The target is an integrating conjugative element protein from Pseudomonadota: MLVITDSRHPVKTMGGERLIELDEAYRIEAELSAELPAEPEQATVLVKRRLNSGGTDLQRRIASAYQGVTDAWSLGITSIPAVVVDQRYVVYGEPDVARAVARIEQHRRAQP

The starting binder is a nanobody: EVQLLESGGGLVQPGGSLRLSCAASGFNLKDYPISWVRQAPGKGPEWVSGIGASDLIKYYADSVQGRFTISRDNSKNTLYLQMNSLRAEDTAVYYCARLELIIDPSRGTSDPSYSRGQGTLVTVSS

This is the structural model for those sequences.
Amino acid sequence: MLVITDSRHPVKTMGGERLIELDEAYRIEAELSAELPAEPEQATVLVKRRLNSGGTDLQRRIASAYQGVTDAWSLGITSIPAVVVDQRYVVYGEPDVARAVARIEQHRRAQP
Amino acid sequence: EVQLLESGGGLVQPGGSLRLSCAASGFNLKDYPISWVRQAPGKGPEWVSGIGASDLIKYYADSVQGRFTISRDNSKNTLYLQMNSLRAEDTAVYYCARLELIIDPSRGTSDPSYSRGQGTLVTVSS
């Protein structure tokens, strides 16, 4: 089960879902770019230092953020928040994940 | 109208090199984070590399780190992917892509908007 949102649209999680925040990549860049010196060469040194000091945790966060955007694009997500079950069923605009899942399950039981 | 047009794909032998281009129109490429995404036959799309709004911040997936280099030429409004030491598993259609979150204060929602081109095919085969 997949939940796609951003930091401006918090969701009430139920546990066990994969959470994608589409603005995570932007937030990473903002952290790396914070309070840069005006001199471009000094700014470059500081950014590279921040990338290096972040280590494996930062690299995993970067990869997860960008793969998350890619997955949302592949699923054709057009609005957030979105709750996706079985890469097939989507509920938009319901920030309570348990309620969104219940709506999906009700819909599935009504199908032949 | 926002448009992205990928080019530079082709057939290359393992160990070879290619440079992909992505020509942007309808927006200034320097103002947005842009990514390269690839899709191999029968597989889901894979994020490959990204460049931040500034040229200072460049990211790579583990599978391409050290072999691929992302860059852009803001005067030509064009993004590049230099691909070296190519392997068979790099065979895919490559897309450049921009995500934008459109905020509607009256609805309180963020709507994603994806811009990408038709892609360019890279085939790595002996």

The site is largely helical. The binder's framework covers target Tyr66, Thr70 and Trp73, CDR2 meets target Glu29 and Leu32, and CDR3 reaches the target loops around Asp6, Leu22 and Ser79. Numbering is sequential along each chain, with no antibody scheme. All structures and binding effects here are computed, and none is measured.

## I57G/Y59N

Binder Ile57 rests on target Glu29 and Leu32, and binder Tyr59 on target Leu32, Ile62 and Tyr66. What happens when both shrink?

Predicted affinity is far lower. The pose shifts, with Gly57 grazing target Leu51 and Asn59 keeping only target Ile62. Lost hydrophobic packing is the likely cause.

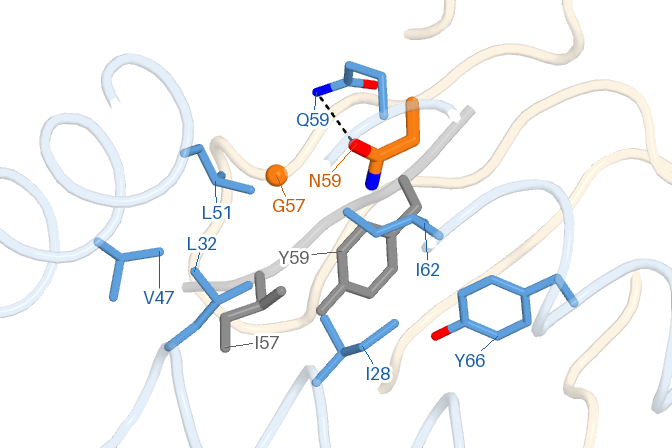
I57G/Y59N near target Leu32, Ile62 and Tyr66, with old side chains gray, new ones orange and target residues blue. Each close-up shows one of several predicted models, with close polar atoms joined by dashes; the discussion ignores those that don't recur across predictions.

## I57R/L99V

Suppose binder Ile57, beside target Glu29, takes a positive charge, while binder Leu99, on target Val69, shortens. What follows?

By the model, this mutant is far less likely to bind. Arg57 forms a salt bridge with target Glu29 and Val99 keeps its contact, but the pose shifts and backbone hydrogen bonds to target Glu29 and Gln59 disappear. The charge pair apparently cannot compensate.

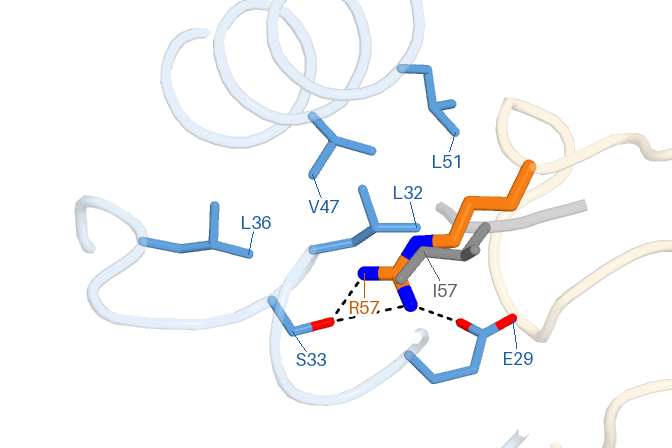
I57R among target Glu29, Leu32, Ser33 and Val47.

## L99F/S110T

Binder Leu99 touches target Val69, and binder Ser110 hydrogen-bonds to target Asp6. What does enlarging both do?

Predicted affinity is higher, and this becomes the working design. Phe99 adds target Leu22 and a backbone hydrogen bond to target Tyr26, while Thr110 trades its hydrogen bond for packing on target Ile80. Broader nonpolar contact from either mutation may explain the gain.

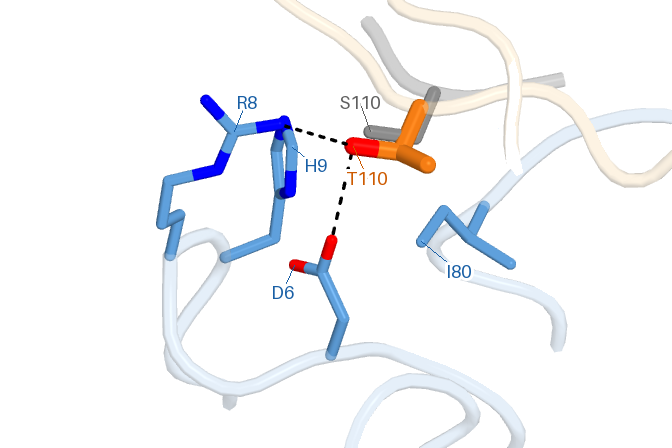
S110T beside target Asp6 and Ile80.

## P33L/F99M

Binder Pro33 only brushes target Tyr26 and Glu29, while binder Phe99 lies on target Leu22 and Val69. How do leucine and methionine compare?

Predicted affinity is about the same, so the working design stays. In a shifted pose, Leu33 packs against target Ala25, Tyr26 and Glu29, and Met99 against target Tyr66 and Val69. Gains and losses may cancel.

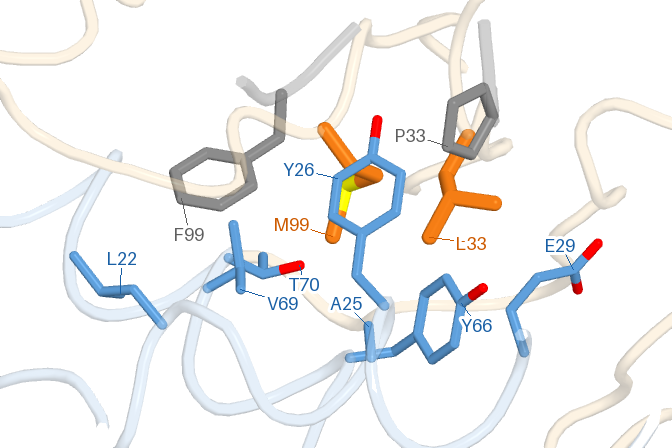
P33L/F99M near target Tyr26, Glu29 and Val69.

## G52Y/T109S

Binder Gly52 skims target Glu29, and binder Thr109 skims target His9, Ser79 and Ile80. What if the first gains a ring and the second loses a methyl?

The mutant has far lower predicted affinity. Tyr52 leans on target Glu29, binder Ala53 loses its backbone hydrogen bond there, and Ser109 has no lasting contact. The ring may distort CDR2.

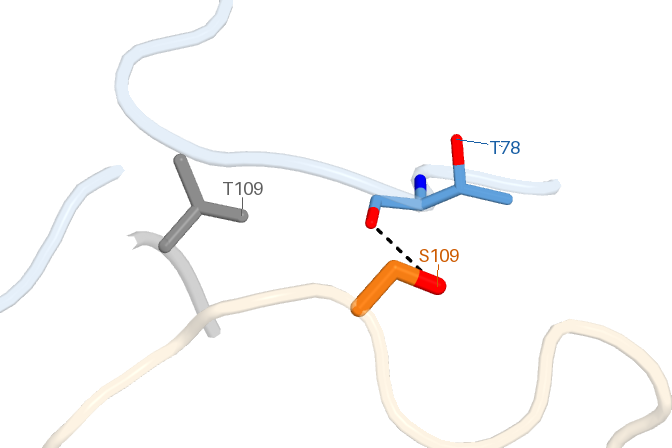
T109S near target Thr78, with the old binder laid onto the new pose.

## A53Y/F99M

Binder Ala53 makes a backbone hydrogen bond to target Glu29. How does tyrosine fare here, with methionine replacing binder Phe99 on target Leu22 and Val69?

Binding is far less likely, by the model. Tyr53 keeps the bond and adds packing, but Met99 scarcely reaches the target, and hydrogen bonds to target Gln59 vanish. F99M was tolerated alongside P33L, so suspicion falls on Tyr53 or the combination.

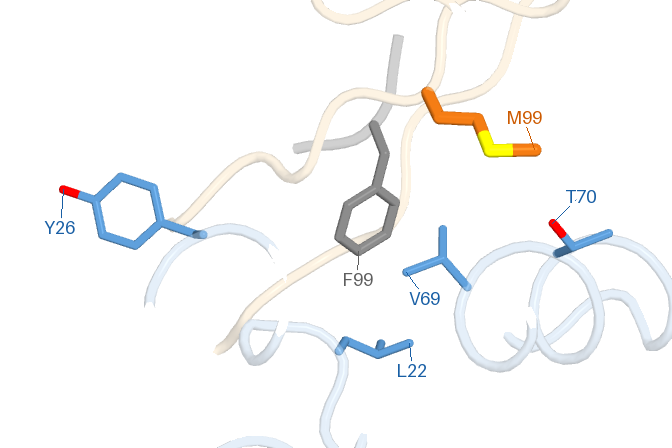
F99M beside target Leu22, Val69 and Thr70.

## P33A/Y59L

Binder Pro33 makes only glancing contact, whereas binder Tyr59 spans target Leu32, Ile62 and Tyr66. What comes of smaller nonpolar residues at both?

Predicted affinity is higher, and both mutations join the working design. Ala33 hardly touches the target. Leu59 retains target Ile62 and Tyr66, and binder Trp47 now also reaches that isoleucine. The surfaces may nest better, though neither mutation is tested alone.

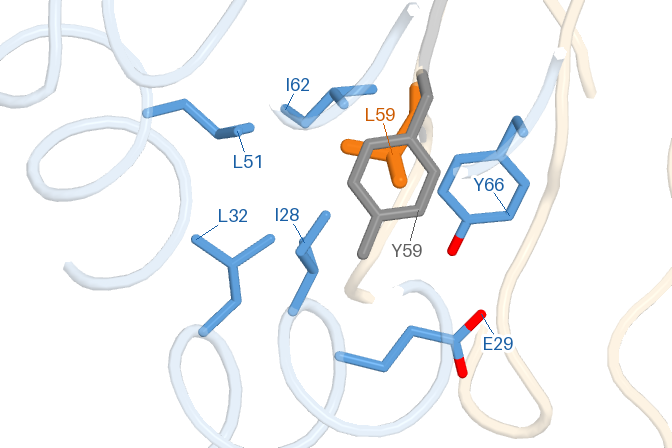
Y59L among target Leu32, Ile62 and Tyr66.

## D111G/Y114V

Binder Asp111 grazes target Thr78 and Ser79, and binder Tyr114 lies against target Ala72 and Trp73. What is the effect of trimming both?

The model makes this mutant less likely to bind. The pose moves, and Gly111 gains a backbone hydrogen bond with target Thr78, but Val114 loses target Ala72. The missing ring may outweigh the new bond.

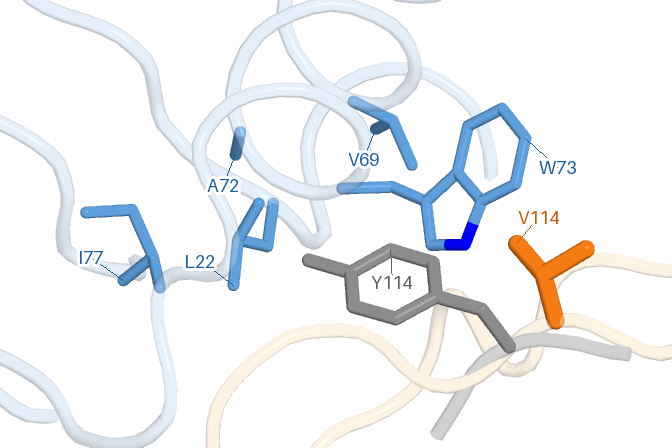
Y114V beside target Ala72 and Trp73.

## K58N/L101S

Binder Lys58 brushes target Leu51, while binder Leu101 sits among target Leu22, Asp23 and Tyr26. How do small polar replacements fare?

They give lower predicted affinity. Asn58 remains peripheral, and Ser101 only skims target Leu22 and Val69. Serine is probably too small and polar to fill the leucine's place.

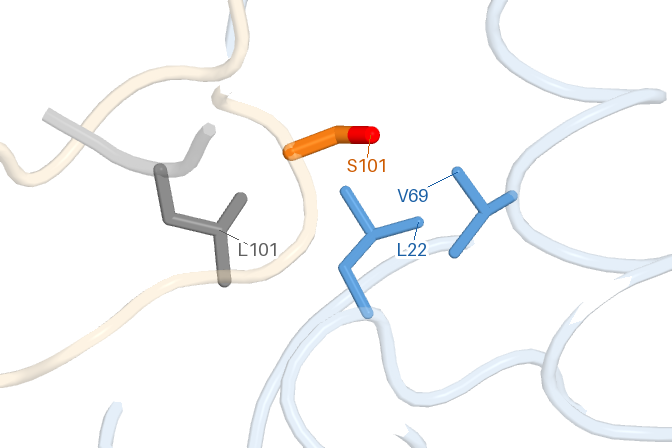
L101S near target Leu22 and Val69, with the old binder laid onto the new pose.

## L59Y/Y114I

What if binder Leu59, on target Ile62 and Tyr66, reverts to tyrosine, while binder Tyr114, on target Ala72 and Trp73, becomes isoleucine?

Predicted affinity is much lower. Tyr59 regains target Leu32, but Ile114 loses target Ala72, and binder Trp47 leaves target Ile62. Both mutations may contribute, one undoing part of an earlier gain and the other removing a ring.

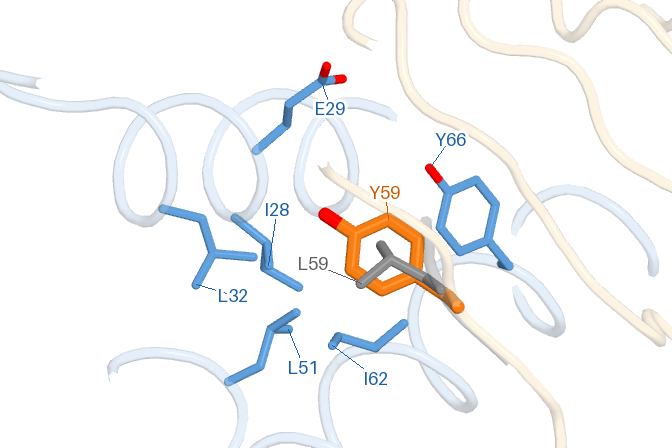
L59Y among target Leu32, Ile62 and Tyr66.

## P112V/Y114I

Binder Pro112 nestles against target Leu22, Ile77 and Thr78, near binder Tyr114 on target Ala72 and Trp73. What do branched side chains do here?

They leave the mutant far less likely to bind, by the model. Both new residues pack only against target Trp73, which suggests that this part of CDR3 has lost its seat on the target loop.

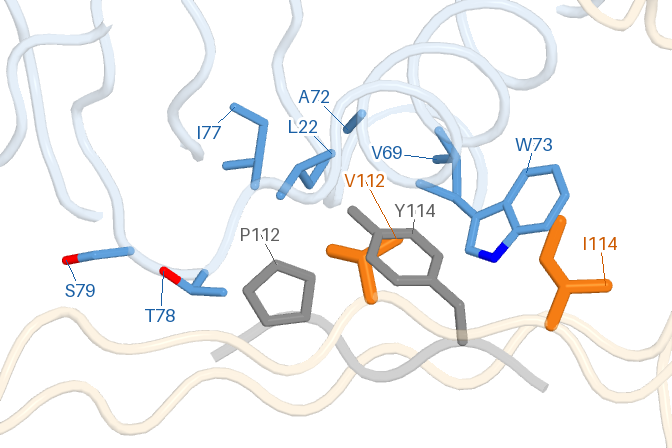
P112V/Y114I near target Leu22, Trp73 and Thr78.

## A53G/I103Q

Binder Ala53 now only grazes target Glu29, and binder Ile103 leans on target Arg8. What changes with glycine and glutamine?

Predicted affinity is essentially unchanged, and neither mutation is kept. Each new residue lightly touches the old partner, so the isoleucine's packing seems dispensable.

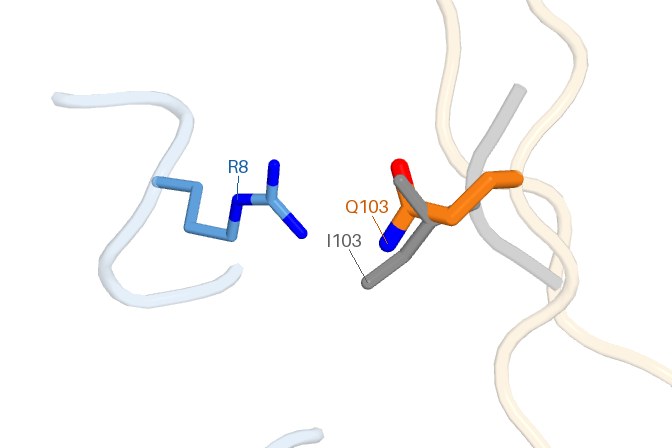
I103Q beside target Arg8.

## L56M/Y114M

Binder Leu56 touches target Ala43 and Thr44, and binder Tyr114 touches target Ala72 and Trp73. How does flexible methionine serve at both?

The result is far lower predicted affinity. Met56 adds target Leu36, while Met114 keeps only target Trp73. Every mutant replacing binder Tyr114 has fared worse, which implicates its ring, although each carries another mutation.

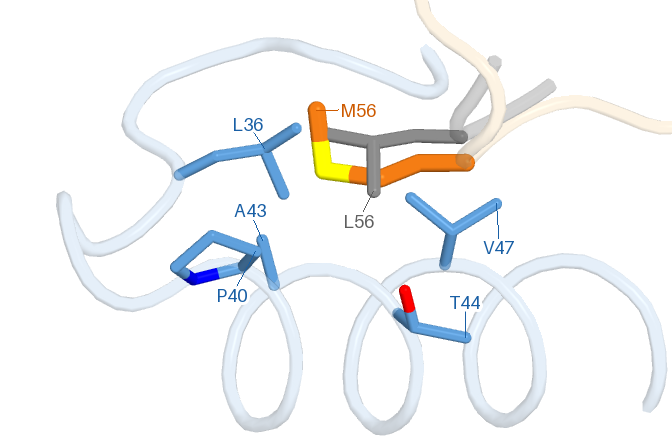
L56M near target Leu36, Ala43 and Thr44.

## L56A/I103E

Now binder Leu56, on target Ala43 and Thr44, shrinks, and binder Ile103, on target Arg8, turns acidic. Which way does the prediction go?

Predicted affinity is higher, giving a new working design. Ala56 fits against target Ala43 and Val47, Glu103 forms a salt bridge with target Arg8, and binder Thr110 gains a backbone hydrogen bond with target Ile80. Charge pairing is a plausible reason, since the Gln103 mutant brought no gain, but Ala56 may share the credit.

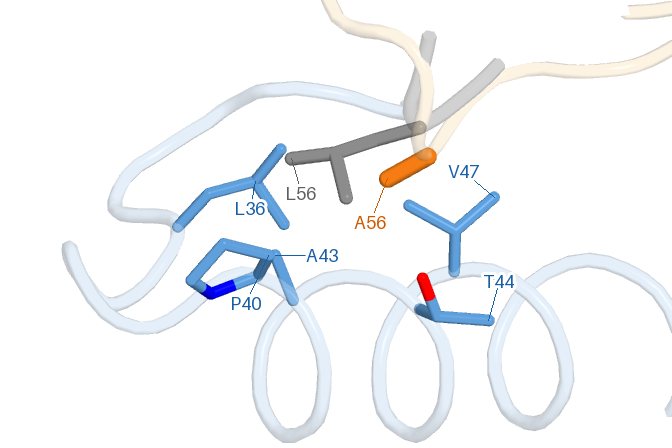
L56A near target Ala43, Thr44 and Val47.

## E100P/T109R

Binder Glu100 just reaches target Tyr26, and binder Thr109 just reaches target Ser79. What do proline and arginine bring?

By the model, binding is about as likely as before, and the working design stands. Pro100 has no stable contact and Arg109 only brushes target Thr78 and Ser79, so both positions seem peripheral.

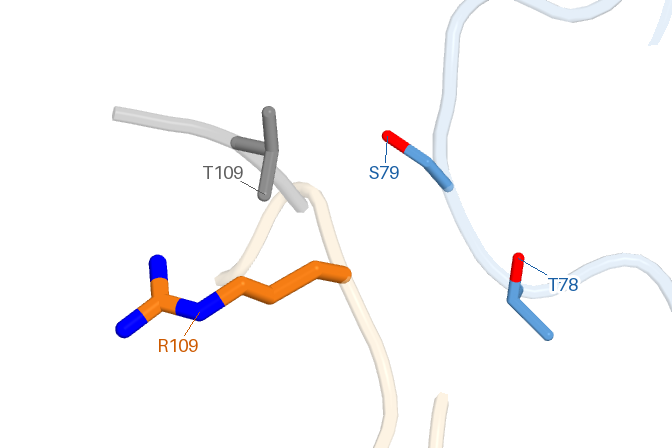
T109R near target Thr78 and Ser79, with the old binder laid onto the new pose.

## I57G/P112V

Binder Ile57 now covers target Leu32, Ser33 and Val47, and binder Pro112 covers target Leu22, Thr78 and Ser79. What happens with glycine and valine?

Predicted affinity is lower. Val112 keeps the proline's partners and adds a backbone hydrogen bond with target Thr78, whereas Gly57 scarcely meets target Val47. The lost isoleucine is the likelier cause.

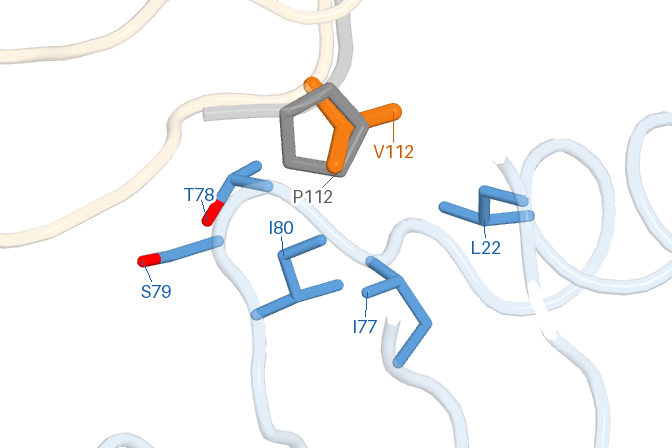
P112V among target Leu22, Thr78 and Ser79.

## What the target wants

The best design carries P33A/L56A/Y59L/L99F/I103E/S110T and has far higher predicted affinity than the start, with a confidently modelled interface: EVQLLESGGGLVQPGGSLRLSCAASGFNLKDYAISWVRQAPGKGPEWVSGIGASDAIKLYADSVQGRFTISRDNSKNTLYLQMNSLRAEDTAVYYCARFELIEDPSRGTTDPSYSRGQGTLVTVSS

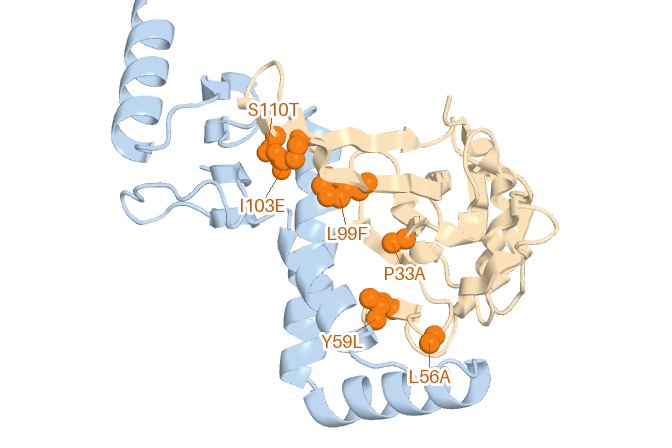
The final complex, with the target pale blue, the binder pale orange and side chains that differ from the start as orange spheres.

The predictions favor a broad, mostly nonpolar interface. Binder Val37, Pro45, Trp47 and Arg116 cover the target from Ile62 to Ser74, while binder Tyr60 and Asp62 hydrogen-bond to target Gln59. These framework positions were never varied.

In the binder's CDR2, the predictions favor a small residue at 56, isoleucine at 57 and leucine at 59, alongside alanine at 33 in CDR1. In CDR3, they favor Phe99, Leu101 and Pro112 around target Leu22, Thr110 against target Ile80, an acid at 103 facing target Arg8, and the Tyr114 ring on target Ala72 and Trp73.

They disfavor mutants with tyrosine at binder 52 or 53, glycine or arginine at 57, serine at 101, valine at 112, or a nonaromatic residue at 114. Because the mutations come in pairs, each single-position preference remains an inference.